Researcher: The target is a bacterial SMI1/KNR4 family protein: MPFNLSEEQLAHAEKEIGLKLPHEYREAMKLDNGGEASIEEDDWEFYPIKDASDRKRLSRTCNHIISETKSCGGFGNFPENALAIASNGLGDQMVFIKESGRFLDEIFLWLHETGELHKLADSFSKIEKL

The starting binder is an antibody Fv: VH: QVQLQESGPGLVKPSETLSLTCTVSGFSVSSHAWHWVRQAPGKGLEWLGVILSSGTTYYNTPFTSRLTISVDTSKNQFSLKLSSVTAADTAVYYCARHKVSTILHWGQGTLVTVSS VL: EIVLTQSPDFQSVTPKEKVTITCRASQSVGSKLHWYQQKPDQSPKLLIKHAATLLSGIPSRFSGSGSGTDFTLTINSLEAEDAATYYCQQSHFAIRTFGQGTKLEIK

Co-folded model of the target and the binder:
Amino acid sequence: MPFNLSEEQLAHAEKEIGLKLPHEYREAMKLDNGGEASIEEDDWEFYPIKDASDRKRLSRTCNHIISETKSCGGFGNFPENALAIASNGLGDQMVFIKESGRFLDEIFLWLHETGELHKLADSFSKIEKL
Amino acid sequence: QVQLQESGPGLVKPSETLSLTCTVSGFSVSSHAWHWVRQAPGKGLEWLGVILSSGTTYYNTPFTSRLTISVDTSKNQFSLKLSSVTAADTAVYYCARHKVSTILHWGQGTLVTVSS
Amino acid sequence: EIVLTQSPDFQSVTPKEKVTITCRASQSVGSKLHWYQQKPDQSPKLLIKHAATLLSGIPSRFSGSGSGTDFTLTINSLEAEDAATYYCQQSHFAIRTFGQGTKLEIK
Repeated sequence: MPFNLSEEQLAHAEKEIGLKLPHEYREAMKLDNGGEASIEEDDWEFYPIKDASDRKRLSRTCNHIISETKSCGGFGNFPENALAIASNGLGDQMVFIKESGRFLDEIFLWLHETGELHKLADSFSKIEKL
Repeated sequence: QVQLQESGPGLVKPSETLSLTCTVSGFSVSSHAWHWVRQAPGKGLEWLGVILSSGTTYYNTPFTSRLTISVDTSKNQFSLKLSSVTAADTAVYYCARHKVSTILHWGQGTLVTVSS
Repeated sequence: EIVLTQSPDFQSVTPKEKVTITCRASQSVGSKLHWYQQKPDQSPKLLIKHAATLLSGIPSRFSGSGSGTDFTLTINSLEAEDAATYYCQQSHFAIRTFGQGTKLEIK
């Protein structure tokens, strides 16, 4: 079930990351913090953004983008400039890429077996978030 | 309502190939990923492998030389073949639907006994 | 390969008591750790995904916590129907692994 995310909690996550998140993504997560997508006939689940406004929300967002991106470092070839925002449950990640002190609007798929980045979309609004 | 049903021979002779089919209803087999998991009598769950909608497979390491998972879209089924079986392959075999990080919607399981 | 070690293997418990089951991963799995319940002669049933997210229809007495390598499943006030074997499962890698299981029985 979807749940909303306050601007305050989103801003806390951006402060921890040190950068603003792409506009379309941040607005989508405020309306539905999490959710799913079908990409190339594969199931994807968006990591939530951390919501510490109460105990229930904190618990439900334990797999948030910051902690999951940190966990991706265990793969050894995960790009240092990537923020993981979704998973297919098989090791692959949907990511934003940081360049020149900002996240690009483009969405990439990182394929864990090869380390390849494939451009998925020009912006988050081109992703059919279910 | 999605339902999965395992079918196949309940008895397989050593050194032969164990072959099971999972019939899927409520979902198109070609639009999802599918797991096989087994459980030896009195033992824990052992993950065997997954087949993606693309046809890509991932197999648990001990089974890479013996295991094949495949899909038959015309029958809305996916299948498991495990070659060169021994008594150690006696187990209840479950088929199940992939849901991103988890394994959701399990079949009821079918016991396969490997015996002369 | 990621090994998941559950503790205890077996526990005899009294109704209404709090039960705690642990799962330790041989290396970090982030929050990609899930809990299943299996009653005798039944298929496994997903209870909790991503360490702490309770699935719809699962009683609120069940909860999960942890990240990295150490995870806990808690049953706050045990009911007789909770007698089952519980498994943790990781999805950090495409090759899944299950813990060896924890069997709960009612005294």

Where is the site?

Modeller: It includes an acidic stretch of the target from E36 to E45, loops carrying G89, L90 and E113, and helical residues such as R60, E68 and F75. Structures here are predicted, and every effect on binding comes from calculation rather than measurement. Numbering is sequential along each chain and follows no antibody scheme.

Researcher: How does heavy-chain Y58H+K99Y compare with the start?

Modeller: Y58 is in CDR-H2 and K99 in CDR-H3. Their contacts are unknown, because the start has no reliable placement on the target. The candidate ranks worse, leaving the start as the incumbent. Its placement is also uncertain, so contacts cannot explain the drop, and neither edit can be singled out.

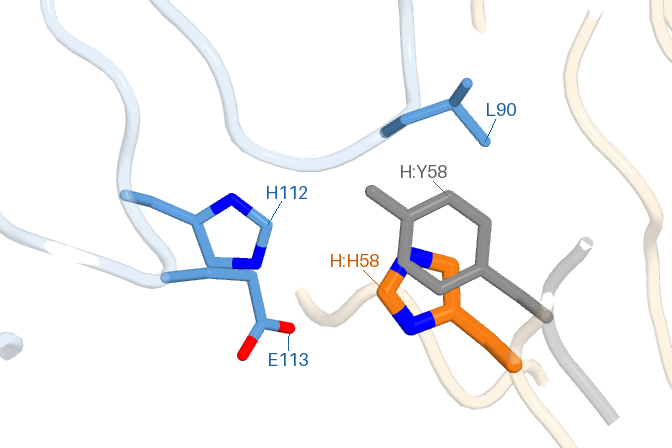
Heavy-chain Y58H, with the old side chain gray, the new one orange, and target L90, H112 and E113 blue. Each close-up shows one of several predicted models, with close polar atoms joined by dashes; a bond that most other predictions lack is treated as absent in the text.

Researcher: What about light-chain H92F?

Modeller: H92, in CDR-L3, likewise has no assignable contacts. This candidate scores far above the start and becomes the incumbent. A well-defined complex appears, with F92 against target S71, G74 and F75. Phenylalanine probably suits this largely nonpolar patch better than the more polar histidine.

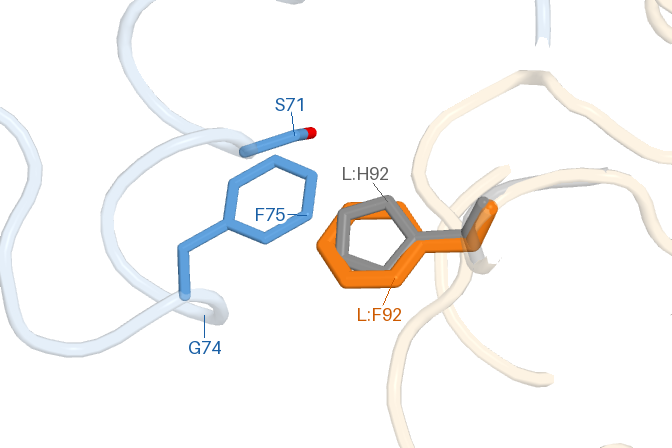
Light-chain H92F with target S71, G74 and F75.

Researcher: And light-chain F92P?

Modeller: That replaces the ring lying against target S71, G74 and F75. Predicted binding is greatly reduced, so F92 stays. The binder's position becomes uncertain, plausibly because proline lacks the aromatic surface and constrains the loop backbone.

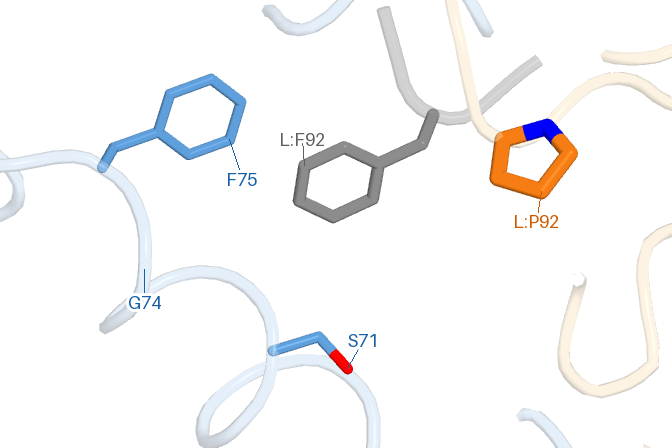
Light-chain F92P with target S71, G74 and F75.

Researcher: What does light-chain G30R+S91N do?

Modeller: G30 in CDR-L1 grazes target E68 and S71, while S91 in CDR-L3 brushes target G89. The pair ranks far worse and is dropped. No dependable complex emerges. Larger side chains may crowd the interface, though either edit could be responsible.

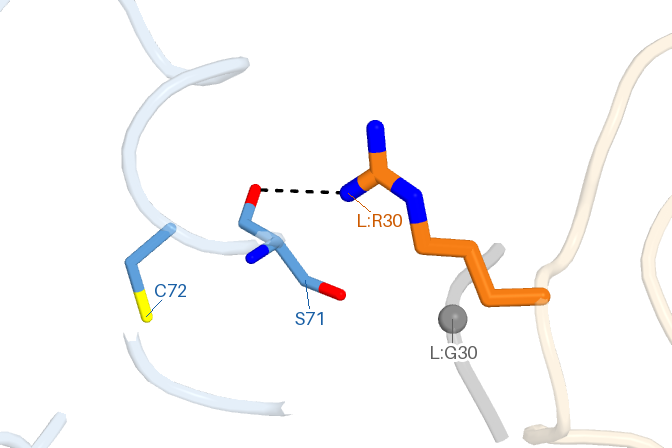
Light-chain G30R with target S71 and C72.

Researcher: How about heavy-chain Y58N?

Modeller: In the incumbent, Y58 rests against target E113 and hydrogen-bonds to it. The edit is predicted to be highly damaging, and tyrosine stays. The binder loses its defined placement. Asparagine can hydrogen-bond too, but probably lacks the reach and broad surface needed here.

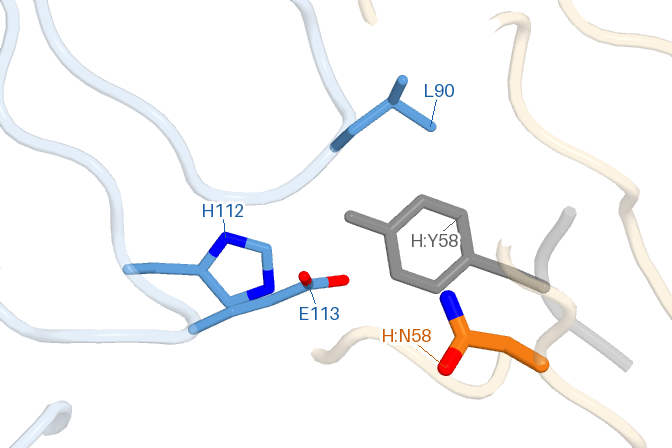
Heavy-chain Y58N with target L90, H112 and E113.

Researcher: What happens with heavy-chain S53R?

Modeller: S53 in CDR-H2 hydrogen-bonds to the backbone of target E41. Predicted binding is improved, and R53 is carried forward. Arginine lies along target E41 and D42, hydrogen-bonds to their backbones and to S38, and forms a salt bridge with D43. A long, positive side chain seems to suit this acidic stretch enough to outweigh lost packing elsewhere: heavy-chain Y58, H98 and V100 ease away from target E113, L90 and W44, respectively.

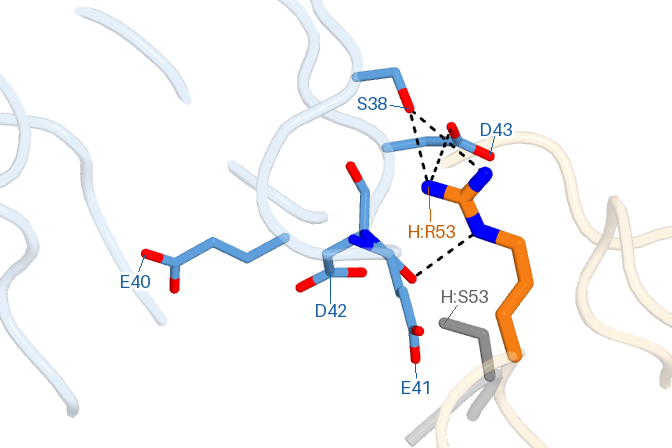
Heavy-chain S53R with target S38, E40, E41, D42 and D43.

Researcher: And heavy-chain R53N+S101R?

Modeller: R53 holds that polar network, while S101 in CDR-H3 only skims target E45 and G89. The candidate scores far below the incumbent and is set aside. It cannot be placed reliably. Asparagine gives up the salt bridge, and arginine may be too bulky at 101, but their effects cannot be separated.

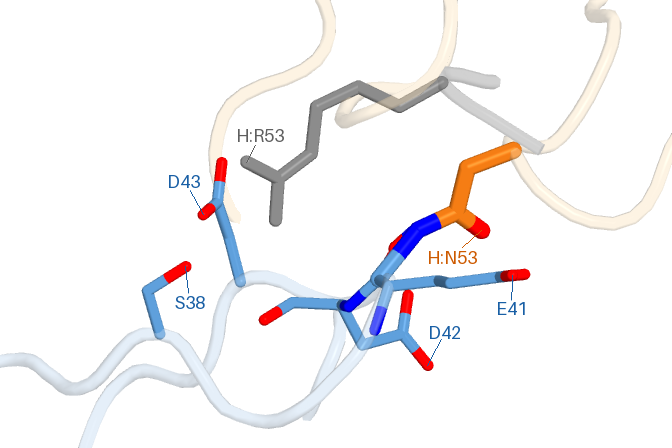
Heavy-chain R53N with target S38, E41, D42 and D43.

Researcher: How does light-chain R96V fare?

Modeller: R96 in CDR-L3 hydrogen-bonds to the backbone of target G89. Valine ranks worse and is not kept. It makes no stable target contact, and its side chain cannot donate a hydrogen bond, which likely matters. Heavy-chain R53 also loses its bond to target S38, and heavy-chain H98 replaces Y58 against target L90.

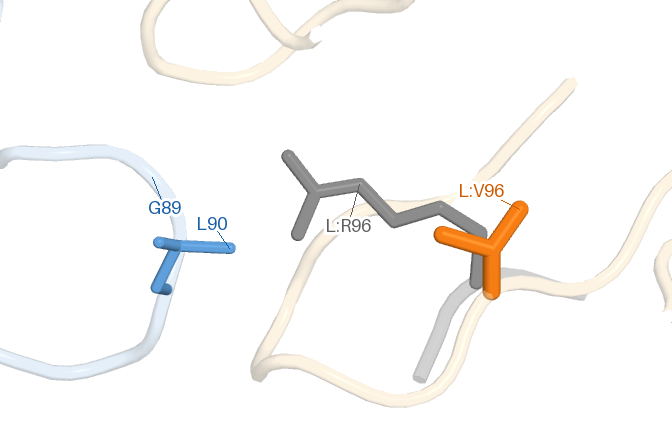
Light-chain R96V with target G89 and L90.

Researcher: What about heavy-chain R53H?

Modeller: R53 engages target S38, E41, D42 and D43. Predicted binding is reduced, so arginine remains. Histidine still lies against target E41 and D42 and bonds to the E41 backbone, but the salt bridge and the other hydrogen bonds disappear. Its shorter reach and mostly neutral charge probably cost more than heavy-chain V100 recovers by meeting target W44 again.

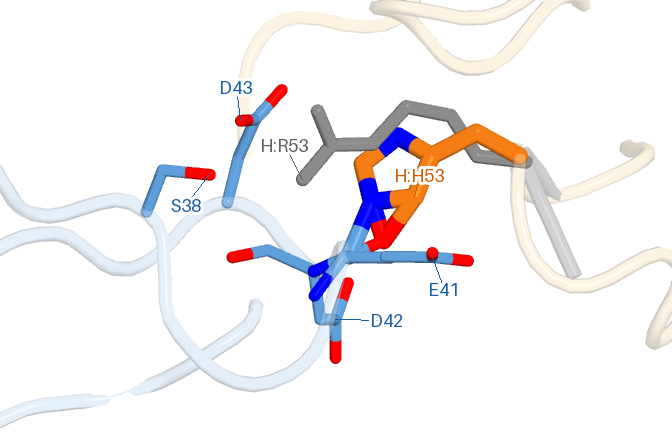
Heavy-chain R53H with target S38, E41, D42 and D43.

Researcher: And light-chain R96W?

Modeller: This replaces the arginine bonded to the target G89 backbone. The candidate ranks better and becomes the incumbent. Tryptophan preserves that bond, presumably through its ring NH, which valine lacks. Light-chain A94 gains a backbone-to-backbone hydrogen bond with target L90, heavy-chain H98 settles against that leucine, and heavy-chain Y58 shifts from it to target E113. A rigid donor may seat CDR-L3 more snugly against the target loop.

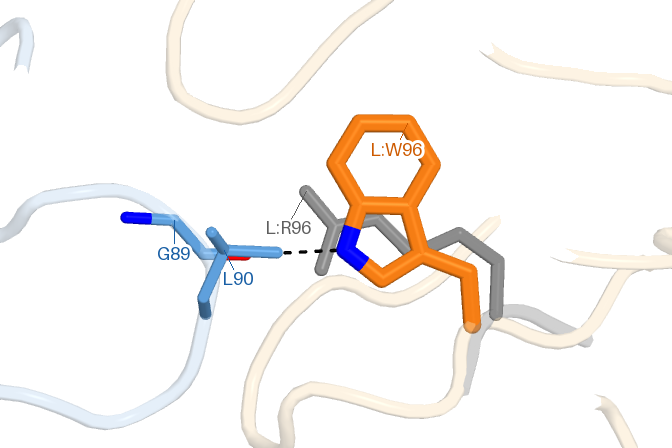
Light-chain R96W with target G89 and L90.

Researcher: What does heavy-chain Y58D do?

Modeller: Y58 now leans on target E113. Aspartate scores far below it, and the incumbent stands. The complex is no longer well defined. Losing the ring probably hurts, and a negative charge near the target glutamate may add repulsion.

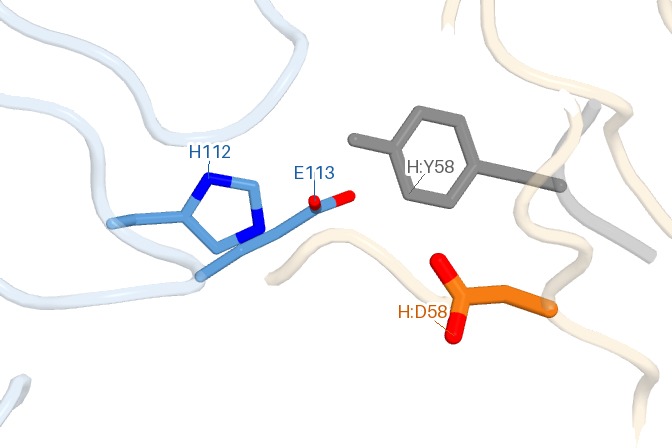
Heavy-chain Y58D with target H112 and E113.

Researcher: How about heavy-chain S54Y?

Modeller: S54 in CDR-H2 makes only glancing contact with target E41. The edit is predicted to be damaging, so serine stays. Yet the tyrosine rests against target E41, and heavy-chain Y58 gains a hydrogen bond to target E113. These contacts do not explain the result.

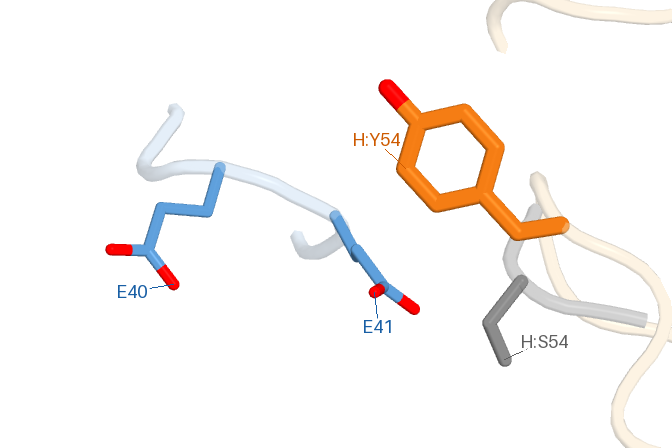
Heavy-chain S54Y with target E40 and E41.

Researcher: What does heavy-chain Y58N do in the present incumbent?

Modeller: It again removes the ring beside target E113. The candidate ranks far worse and is discarded. This time the complex can be interpreted: N58 merely grazes target L90, and light-chain A94 loses its packing against that leucine. Together with aspartate, this suggests that short polar side chains cannot replace tyrosine's surface.

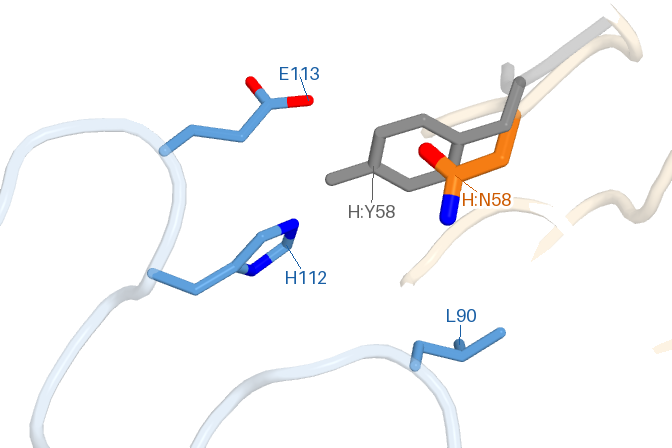
Heavy-chain Y58N with target L90, H112 and E113.

Researcher: And heavy-chain H98M + light-chain T53I?

Modeller: H98 in CDR-H3 sits against target L90, and T53 in CDR-L2 lightly touches target R60. The pair is predicted to be advantageous, and both edits enter the incumbent. Methionine covers target G89 and L90, isoleucine meets target R60 and C62, and the backbone of light-chain A52 gains a hydrogen bond to target S59. Closer nonpolar packing is a plausible reason, but neither edit can be credited alone.

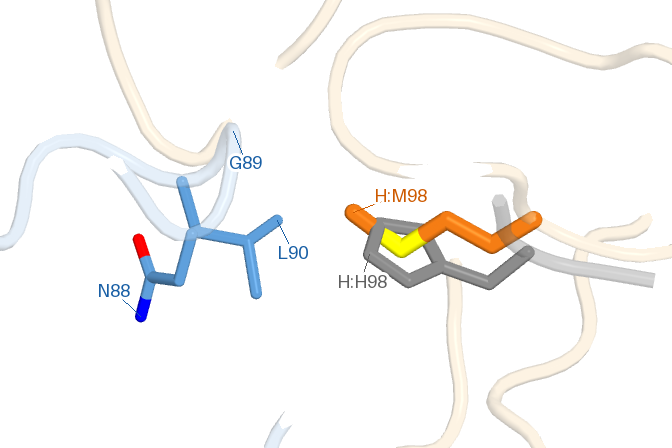
Heavy-chain H98M with target N88, G89 and L90.

Researcher: What happens with heavy-chain V100L?

Modeller: V100 in CDR-H3 nestles among target D43, W44, E45 and N88. Leucine scores below it, so valine stays. The longer side chain keeps the other contacts but trades target N88 for E36, while light-chain H50 gains packing against target E45. Compact valine may simply fit this largely polar spot better.

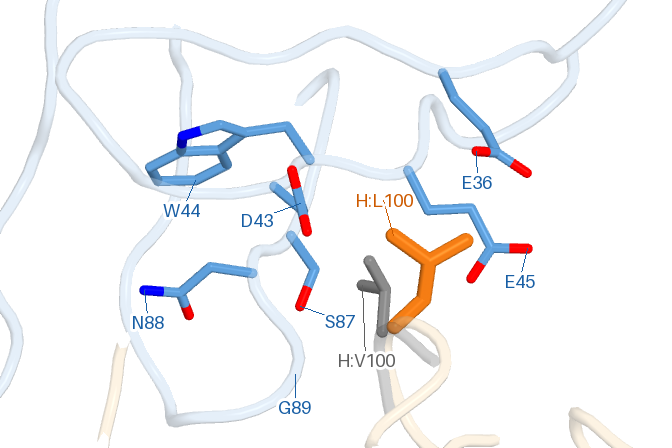
Heavy-chain V100L with target E36, D43, W44, E45, S87, N88 and G89.

Researcher: Which design ranks best overall?

Modeller: The one carrying heavy-chain S53R+H98M and light-chain T53I+H92F+R96W. It ranks far better than the start and has a confidently predicted interface.

Its sequence is: VH: QVQLQESGPGLVKPSETLSLTCTVSGFSVSSHAWHWVRQAPGKGLEWLGVILRSGTTYYNTPFTSRLTISVDTSKNQFSLKLSSVTAADTAVYYCARMKVSTILHWGQGTLVTVSS VL: EIVLTQSPDFQSVTPKEKVTITCRASQSVGSKLHWYQQKPDQSPKLLIKHAAILLSGIPSRFSGSGSGTDFTLTINSLEAEDAATYYCQQSFFAIWTFGQGTKLEIK

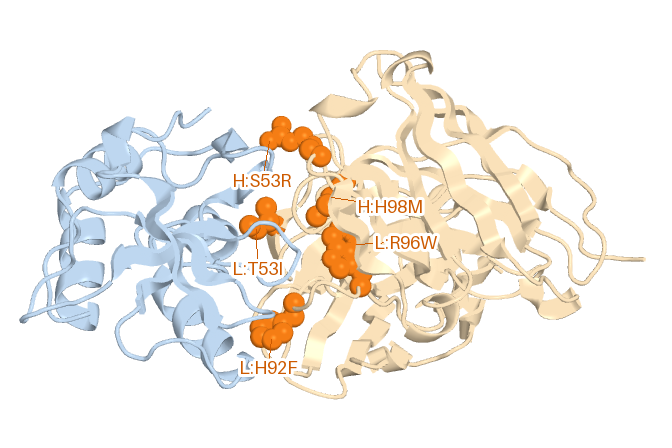
The whole final complex, with the target pale blue, the binder pale orange, and side chains that differ from the start as orange spheres.

Researcher: What does this target want from a binder?

Modeller: The predictions favor positive side chains facing its acidic residues. Heavy-chain R53 pairs with target D43 and outranks both serine and histidine. Heavy-chain K99 pairs with target E36, and light-chain K32 and K49 with target E68 and E45, although no candidate isolates those lysines.

They also favor an aromatic, nonpolar residue at light-chain 92, which joins light-chain F93 against target F75. At the target's G89 and L90 loop, they prefer a hydrogen-bond donor at light-chain 96, with tryptophan ranking best of those compared, while heavy-chain L52 and light-chain A94 supply nonpolar contact. Heavy-chain M98 and light-chain I53 are favored as a pair. Heavy-chain 58 does best as tyrosine beside target E113, and heavy-chain 100 as valine.

The predictions argue against short polar residues at heavy-chain 58, proline at light-chain 92, valine at light-chain 96, and enlarging light-chain 30 and 91 together. Tyrosine at heavy-chain 54 and leucine at heavy-chain 100 are also disfavored, even though each makes new contact with the target.